# Side-chain edits at a nanobody interface with an M23 family metallopeptidase

The site on this M23 family metallopeptidase posed a mixed chemical problem: its strands and loops placed nonpolar side chains beside charged ones and exposed backbone. A binder had to cover the former without stranding polar groups. The binder here was a 119-residue nanobody. All structures and binding outcomes were predicted by computation, and none was measured.

Target sequence: MLLGLFPFPIPSRATSTTPLERNYISPITATADPGKITHGFDPPKKKWLAGHRGVDLAATVGQDIYAAQDGVIAFVGIVAGTPVLSIDHNDGIRTTYQPIDVTNPDISQGTVIQAGQVIGKLSPVGISHGQGLHWGARTGKDTYINPLSLLGAPVIRLKPLSNQ

Starting nanobody: QVQLQESGGGLVQAGGSLRLSCAASGSISSLNRMGWYRQAPGKLRELVAAIYITGVIRYADSVKGRFTISRDNAKNTVYLQMNSLKAEDTAVYYCNAQDNDGDDFEAYWGQGTQVTVSS

Structure prediction before any mutation:
């Protein structure tokens, strides 16, 4: 039985066939535990259809929001009345955080960010459906992935849709 | 909508140098990020270097100090200067570009150029 969840020491099995281990953290908990999921990932079949292109995570207005992984700030601004921040990660994934007030003036497009760094606070401003954070992940235009699939250890997997 | 044209690949002896170029053309609004990935046989595609329109640069650890990325924003062209080449640098090198649309983006890929480093 495993184990200890804090990061494995460099394992003797450095030749693992897994090409890239994604050890993202939740923007709410700053750990692999996502926190309370209030609305799951349900992408539309066509881009004009209704759906849910990320997940909603319970959070309170003013709560700190954390970068889910190392990267570079790709966008900070207002999208359809909602304040939004996005981060480009080295693996080609862009994560998006909304509604978020970016209060640190040193955080702007091009800023280098580390996982777990505070990137802003949950904003009361937005047309979004919830009291929480909408967290999204994409690999290109209209190519959304479930951001929960990016979370690292512990070994507990949230894979209700992995067989679809 | 955007086409990427790589050039500068080829065969080179270990310790040698090559310079790759990639020019973007087509319907371009603003390329937030341009860069290079590589793929060797039997391996996954990996980031080599990326340069953002803001001037921020990222390198893979395996190439730091040997490779230099630069870009000419007016020409939408990115360059990769590869010095002190090693056999493990042998791969197909792919240009990659990213065009922002607010918080969204579009990603484009070149067809690749072969770099072969002989001992």
């Amino acid at each position: 039985m495993l184990l200890g969840l804090f990061p494995f020491p460099i394992p003797s099995r450095a030749t693992s066939t897994t090409p890239l281990e994604r050890n993202y953290i939740s923007p709410i908990t700053a750990t692999a535990d996502p926190g309370k999921i209030t609305h799951g990932f349900d992408p539309p079949k066509k881009k004009w259809l209704a759906g849910h292109r990320g997940v909603d995570l319970a959070a309170t207005v003013g709560q700190d929001i954390y970068a889910a992984q190392d990267g570079v700030i790709a966008f900070v601004g207002i999208v359809a009345g909602t304040p939004v921040l996005s981060i480009d990660h080295n693996d080609g994934i862009r994560t998006t955080y909304q509604p978020i007030d970016v209060t640190n003036p040193d955080i702007s497009q091009g800023t280098v960010i580390q996982a777990g760094q505070v990137i802003g606070k949950l904003s009361p401003v937005g047309i979004s459906h919830g009291q929480g954070l909408h967290w999204g992940a994409r690999t290109g235009k209209d190519t959304y992935i479930n951001p929960l699939s990016l979370l690292g250890a512990p070994v507990i997997r949230l894979k209700p849709l992995s067989n679809q | 909508q955007v086409q990427l044209q790589e050039s500068g690949g080829g065969l080179v002896q270990a310790g040698g140098s090559l310079r790759l170029s990639c020019a973007a053309s087509g319907s371009i609004s603003s390329l937030n990020r341009m860069g290079w990935y590589r793929q060797a046989p039997g391996k996954l595609r990996e980031l080599v270097a990326a340069i953002y329109i803001t001037g921020v640069i990222r390198y893979a650890d395996s190439v730091k100090g040997r490779f230099t990325i630069s870009r000419d924003n007016a020409k939408n062209t990115v360059y990769l200067q590869m010095n002190s080449l090693k056999a493990e640098d042998t791969a197909v090198y792919y240009c990659n570009a990213q065009d922002n649309d607010g918080d969204d983006f579009e990603a484009y890929w070149g067809q690749g150029t072969q770099v072969t480093v002989s001992s």

Numbering runs sequentially along each chain, without an antibody scheme. Initially, the nanobody's CDR2 lay against target Val72 and Gly110, while CDR3 spanned Phe75, Arg94 and Arg138 through Lys141. Each variant was built on and compared with the reference, the best design up to that point.

## 1. Q98E + D103P

This CDR3 pair was computed to be unfavorable. Binder Gln98 had grazed target Asp88 and Arg94, while Asp103 had rested against Phe75 and Val79 and formed a backbone hydrogen bond with Arg94. The variant had no reliable pose. Proline may have constrained the loop, but neither edit was isolated.

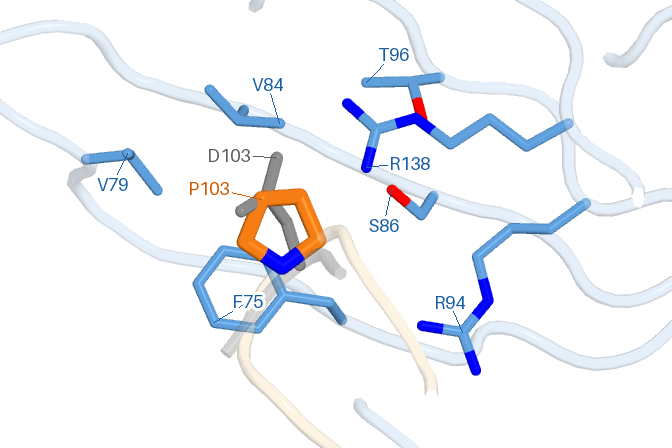
D103P near target Phe75, Val79 and Arg94, with the old side chain gray, the new one orange and target residues blue. Here and below, any dashes link polar atoms that lie close in one sampled model; the text goes by what most predictions agree on, which may be fewer bonds.

## 2. E106D

E106D came out far behind in the prediction. Glu106 of CDR3 had lain along target Lys141, and the variant could not be placed with confidence. Aspartate keeps the charge but is shorter, so reach may have mattered.

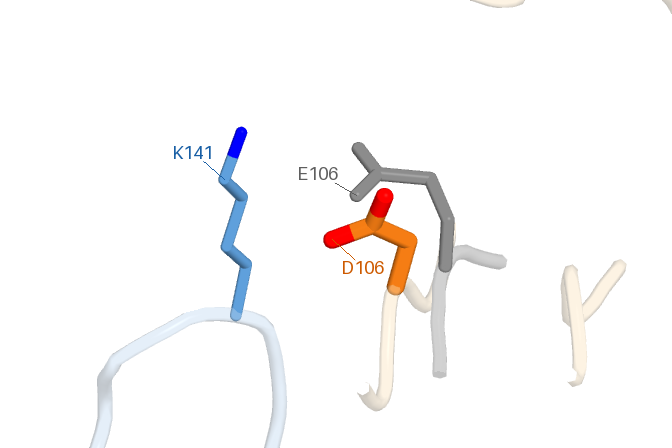
E106D beside target Lys141.

## 3. T54Q + G102H

Together, these edits were computed to be strongly unfavorable. Thr54 in CDR2 had only brushed target Gly110, as Gly102 in CDR3 had Phe75 and Arg94. No dependable pose emerged. Both edits added bulk, but those faint contacts did not explain the loss.

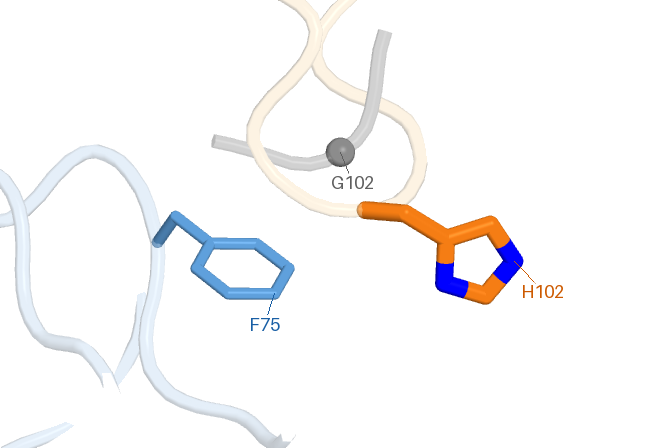
G102H beside target Phe75.

## 4. R58L + A107D

The pair came out ahead in the prediction and became the reference. In CDR2, Leu58 kept arginine's contact with target Val72 and also met Asp88 and Asn90. In CDR3, Asp107 lightly touched target Gly140 and Lys141, where alanine had made no lasting contact.

The pose shifted: binder Arg33 gained a salt bridge and Tyr52 a hydrogen bond to target Asp88, while Asp103 and Asp104 lost backbone hydrogen bonds with Arg94. Leucine plausibly suited the nonpolar valine, but neither edit could be credited alone.

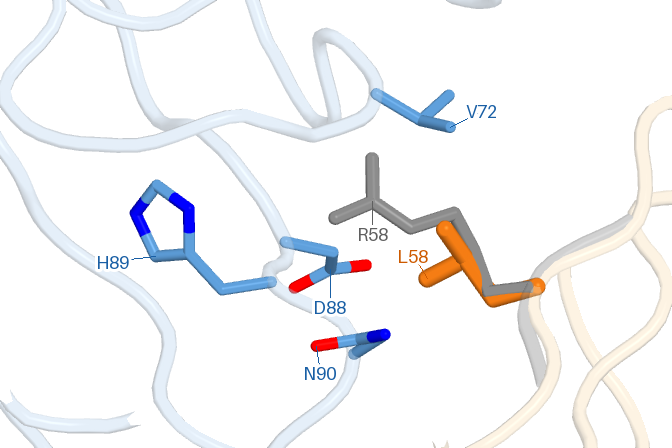
R58L near target Val72, Asp88 and Asn90, with the old binder laid onto the new pose.

## 5. N100Q

N100Q was computed to be favorable and was carried forward. Asn100 in CDR3 had hydrogen-bonded to the backbone of target Ala74; glutamine kept that bond and also reached Arg94, probably through its extra length. As the pose adjusted, binder Gln98 bonded to target Asp88 and Asp103 regained its backbone bond with Arg94, although Tyr52 lost Asp88.

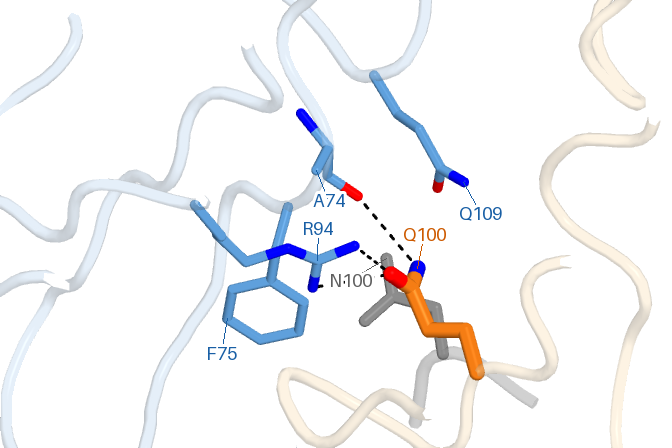
N100Q near target Ala74 and Arg94.

## 6. Q98E

Alone, Q98E came out about level in the prediction and was not kept. Binder Gln98 had hydrogen-bonded to both target Asp88 and Arg94, whereas glutamate formed a salt bridge with Arg94 only. In the shifted pose, binder Gln100 lost target Ala74 and Arg33 approached the like-charged Arg94, perhaps offsetting the new ion pair.

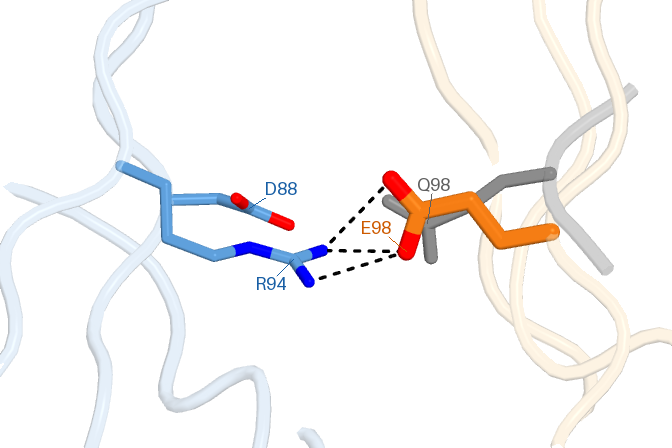
Q98E with target Asp88 and Arg94.

## 7. D104E

Lengthening this CDR3 acid was computed to be unfavorable. Glu104 preserved aspartate's salt bridge to target Arg138, but the pose moved and its contact with Lys141 disappeared. Charge alone was apparently insufficient here.

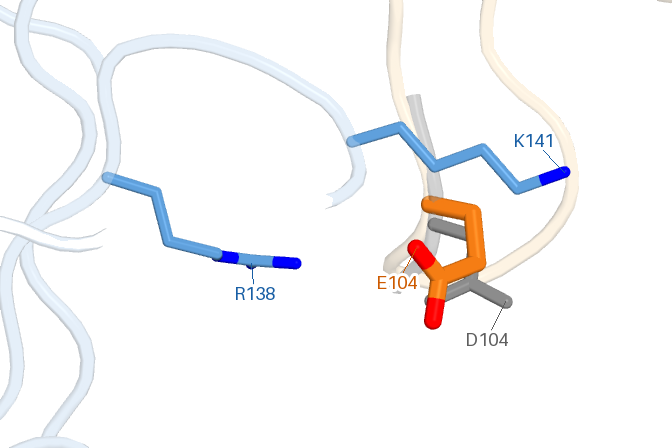
D104E near target Arg138 and Lys141.

## 8. F105L

The prediction put F105L behind the reference. Phe105 in CDR3 had covered target Arg94, Arg138, Thr139 and Gly140, with a backbone-to-backbone hydrogen bond to Lys141. Leucine retained only the arginine contacts, and in the altered pose binder Asp104 lost its salt bridge to Arg138. The broad, flat ring probably seated this loop better than a branched chain.

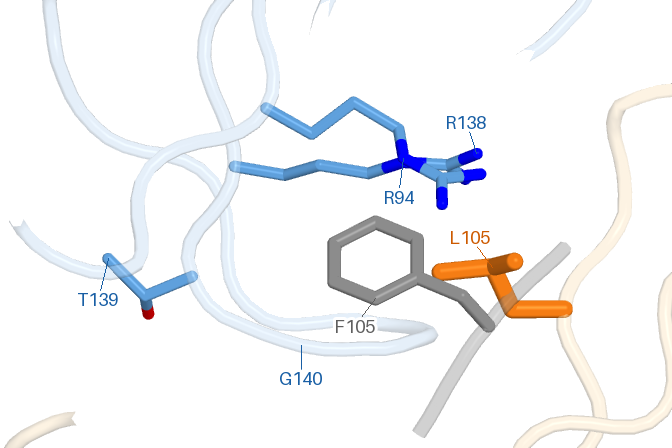
F105L against target Arg94, Arg138, Thr139 and Gly140.

## 9. V56T

V56T came out ahead in the prediction, giving a new reference. Val56 in CDR2 had simply rested against target Gly110; with a shift in pose, threonine hydrogen-bonded to that residue's backbone. Threonine resembles valine in shape but carries a hydroxyl, which likely suited the exposed peptide group.

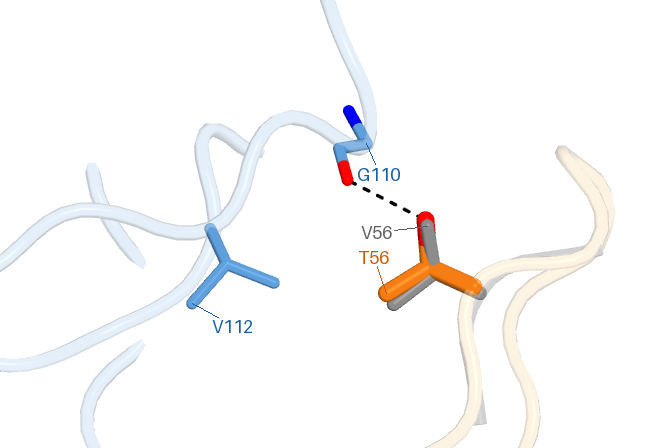
V56T near target Gly110 and Val112.

## 10. Q98E + D103I

This combination was computed to be roughly neutral, so the reference stood. Binder Glu98 again traded hydrogen bonds for a salt bridge to target Arg94. Binder Asp103 had touched target Phe75, hydrogen-bonded to Ser86 and formed salt bridges with Arg94 and Arg138; isoleucine instead met Val79 and Val84 in a shifted pose. Since Q98E alone had changed little, nonpolar contact may have compensated for the lost polar network.

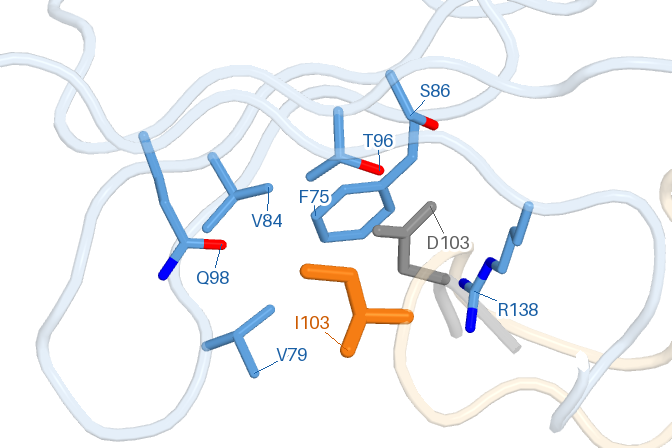
D103I among target Phe75, Val79, Val84, Ser86 and Arg138.

## 11. F105R

F105R fell far behind in the prediction. The variant yielded no trustworthy pose to replace the one in which binder Phe105 lay across target Arg94 and Arg138. Beyond removing the ring, the edit would have placed a positive charge beside those arginines, a likely source of repulsion.

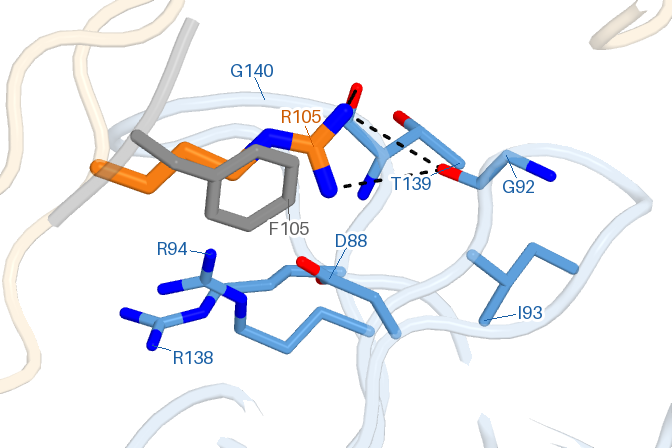
F105R near target Arg94, Arg138, Thr139 and Gly140.

## 12. D104N

The amide replacement D104N was computed to be unfavorable. The pose changed, and binder Asn104 only skimmed target Arg138, losing both the salt bridge and the Lys141 contact. Together with D104E, this suggested a need for both negative charge and short length.

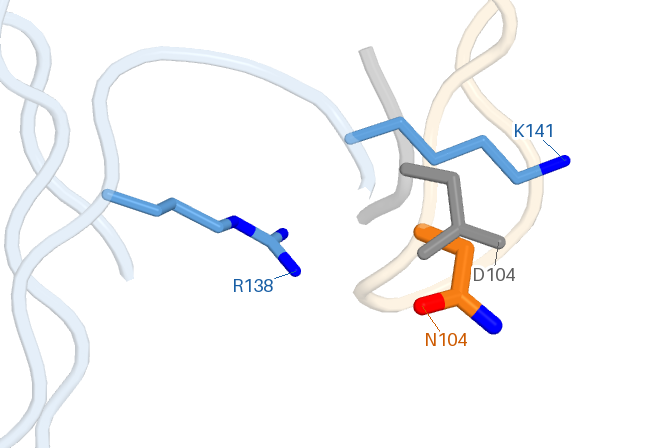
D104N near target Arg138 and Lys141.

## 13. G102N

G102N made little difference to the prediction and was not retained. Binder Asn102 leaned on target Phe75, which glycine had scarcely reached. However, the pose moved, costing hydrogen bonds from binder Asn32 to target Gln109 and from Gln98 to Asp88. Gains and losses apparently balanced.

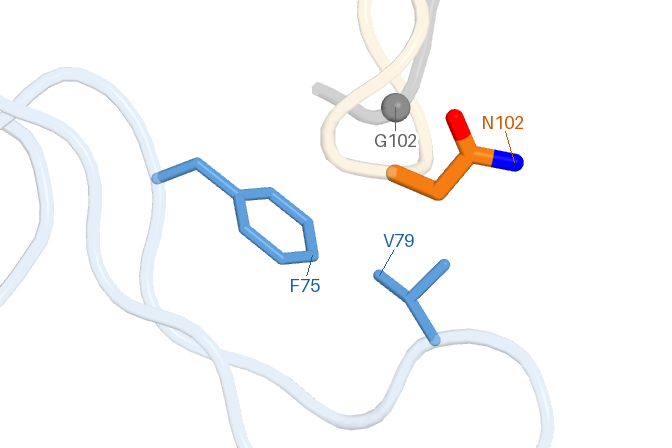
G102N near target Phe75 and Val79.

## 14. Y52A

Truncating this CDR2 residue was computed to be highly unfavorable. Tyr52 had sat against target Val72, and the alanine variant had no well-defined pose. A methyl group presumably could not replace the ring's cover over this nonpolar spot.

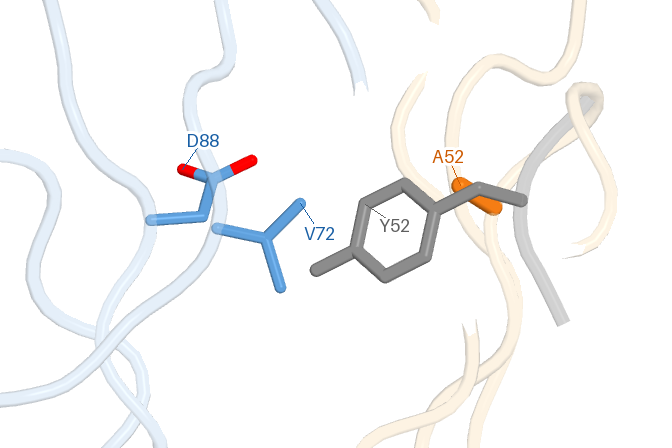
Y52A near target Val72 and Asp88.

## 15. I53Q + Q98E

These edits finished about even with the reference in the prediction and were dropped. Ile53 in CDR2 had marginal contact with target Gln109, and glutamine made no persistent contact. Binder Glu98 again paired with target Arg94, while the pose shifted and Gln100 lost Ala74. The resemblance to Q98E alone suggested that position 53 contributed little.

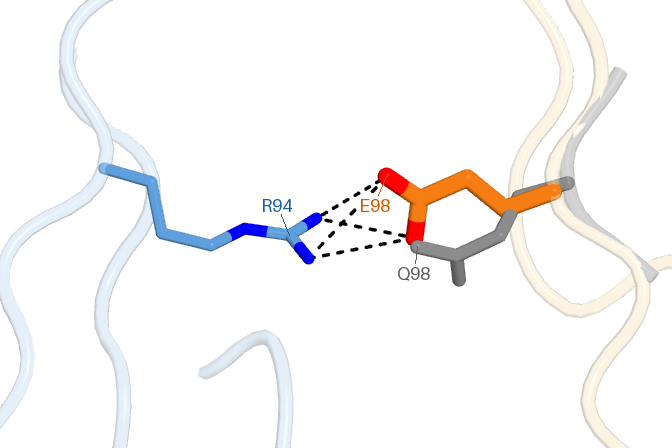
Q98E beside target Arg94, with the old binder laid onto the new pose.

## 16. L58D

L58D came out behind in the prediction. Binder Asp58 gained a hydrogen bond to target Asn90 but gave up leucine's contact with Val72. The bond apparently did not repay the lost nonpolar cover.

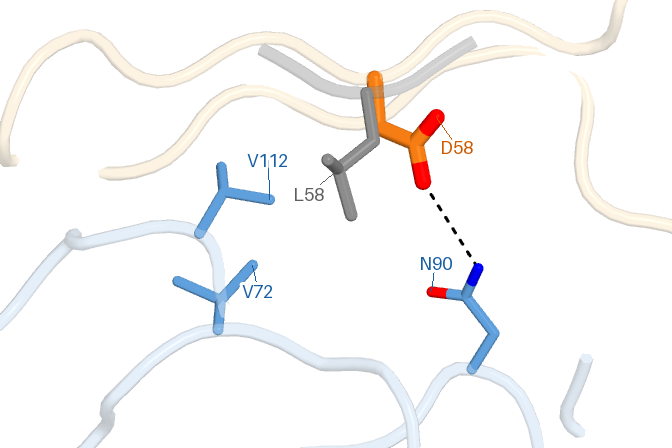
L58D near target Val72, Asn90 and Val112.

## 17. E106Y

For E106Y, the computed outcome was unfavorable. Binder Tyr106 still lay against target Lys141 but lacked glutamate's hydrogen bond to its backbone. Considered with E106D, this pointed to a need for an acidic group at glutamate's reach.

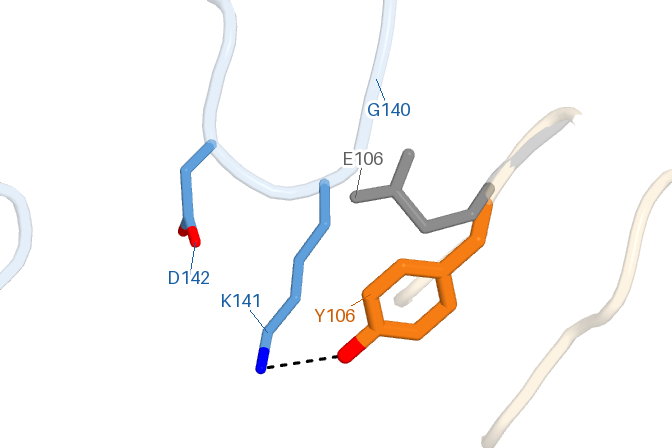
E106Y near target Gly140, Lys141 and Asp142.

## The resulting design

The best design carried R58L + A107D + N100Q + V56T. It came out far ahead of the start in the prediction, with a confidently modelled interface.

Final nanobody: QVQLQESGGGLVQAGGSLRLSCAASGSISSLNRMGWYRQAPGKLRELVAAIYITGTILYADSVKGRFTISRDNAKNTVYLQMNSLKAEDTAVYYCNAQDQDGDDFEDYWGQGTQVTVSS

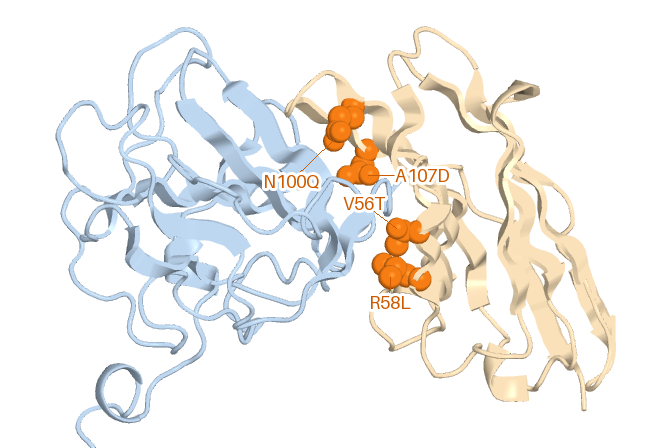
The final complex, with the target pale blue, the binder pale orange and side chains that differ from the start as orange spheres.

## What the predictions favored at this site

In CDR2, the predictions favored nonpolar cover for target Val72, supplied by binder Tyr52 and Leu58, and a small hydroxyl-bearing residue at binder position 56 for the backbone of target Gly110.

In CDR3, they favored glutamine at 100 to link target Ala74 and Arg94, aspartate at 104 for target Arg138, phenylalanine at 105 across both arginines, and glutamate at 106 for target Lys141. Binder positions 53, 98, 102 and 103 appeared more tolerant, although variants with proline at 103 or histidine at 102 fared poorly alongside other edits.

The changes to avoid, by these predictions, were removing the rings at binder positions 52 and 105, placing an acid at 58 or a positive charge at 105, and altering the length or charge of the acids at 104 and 106.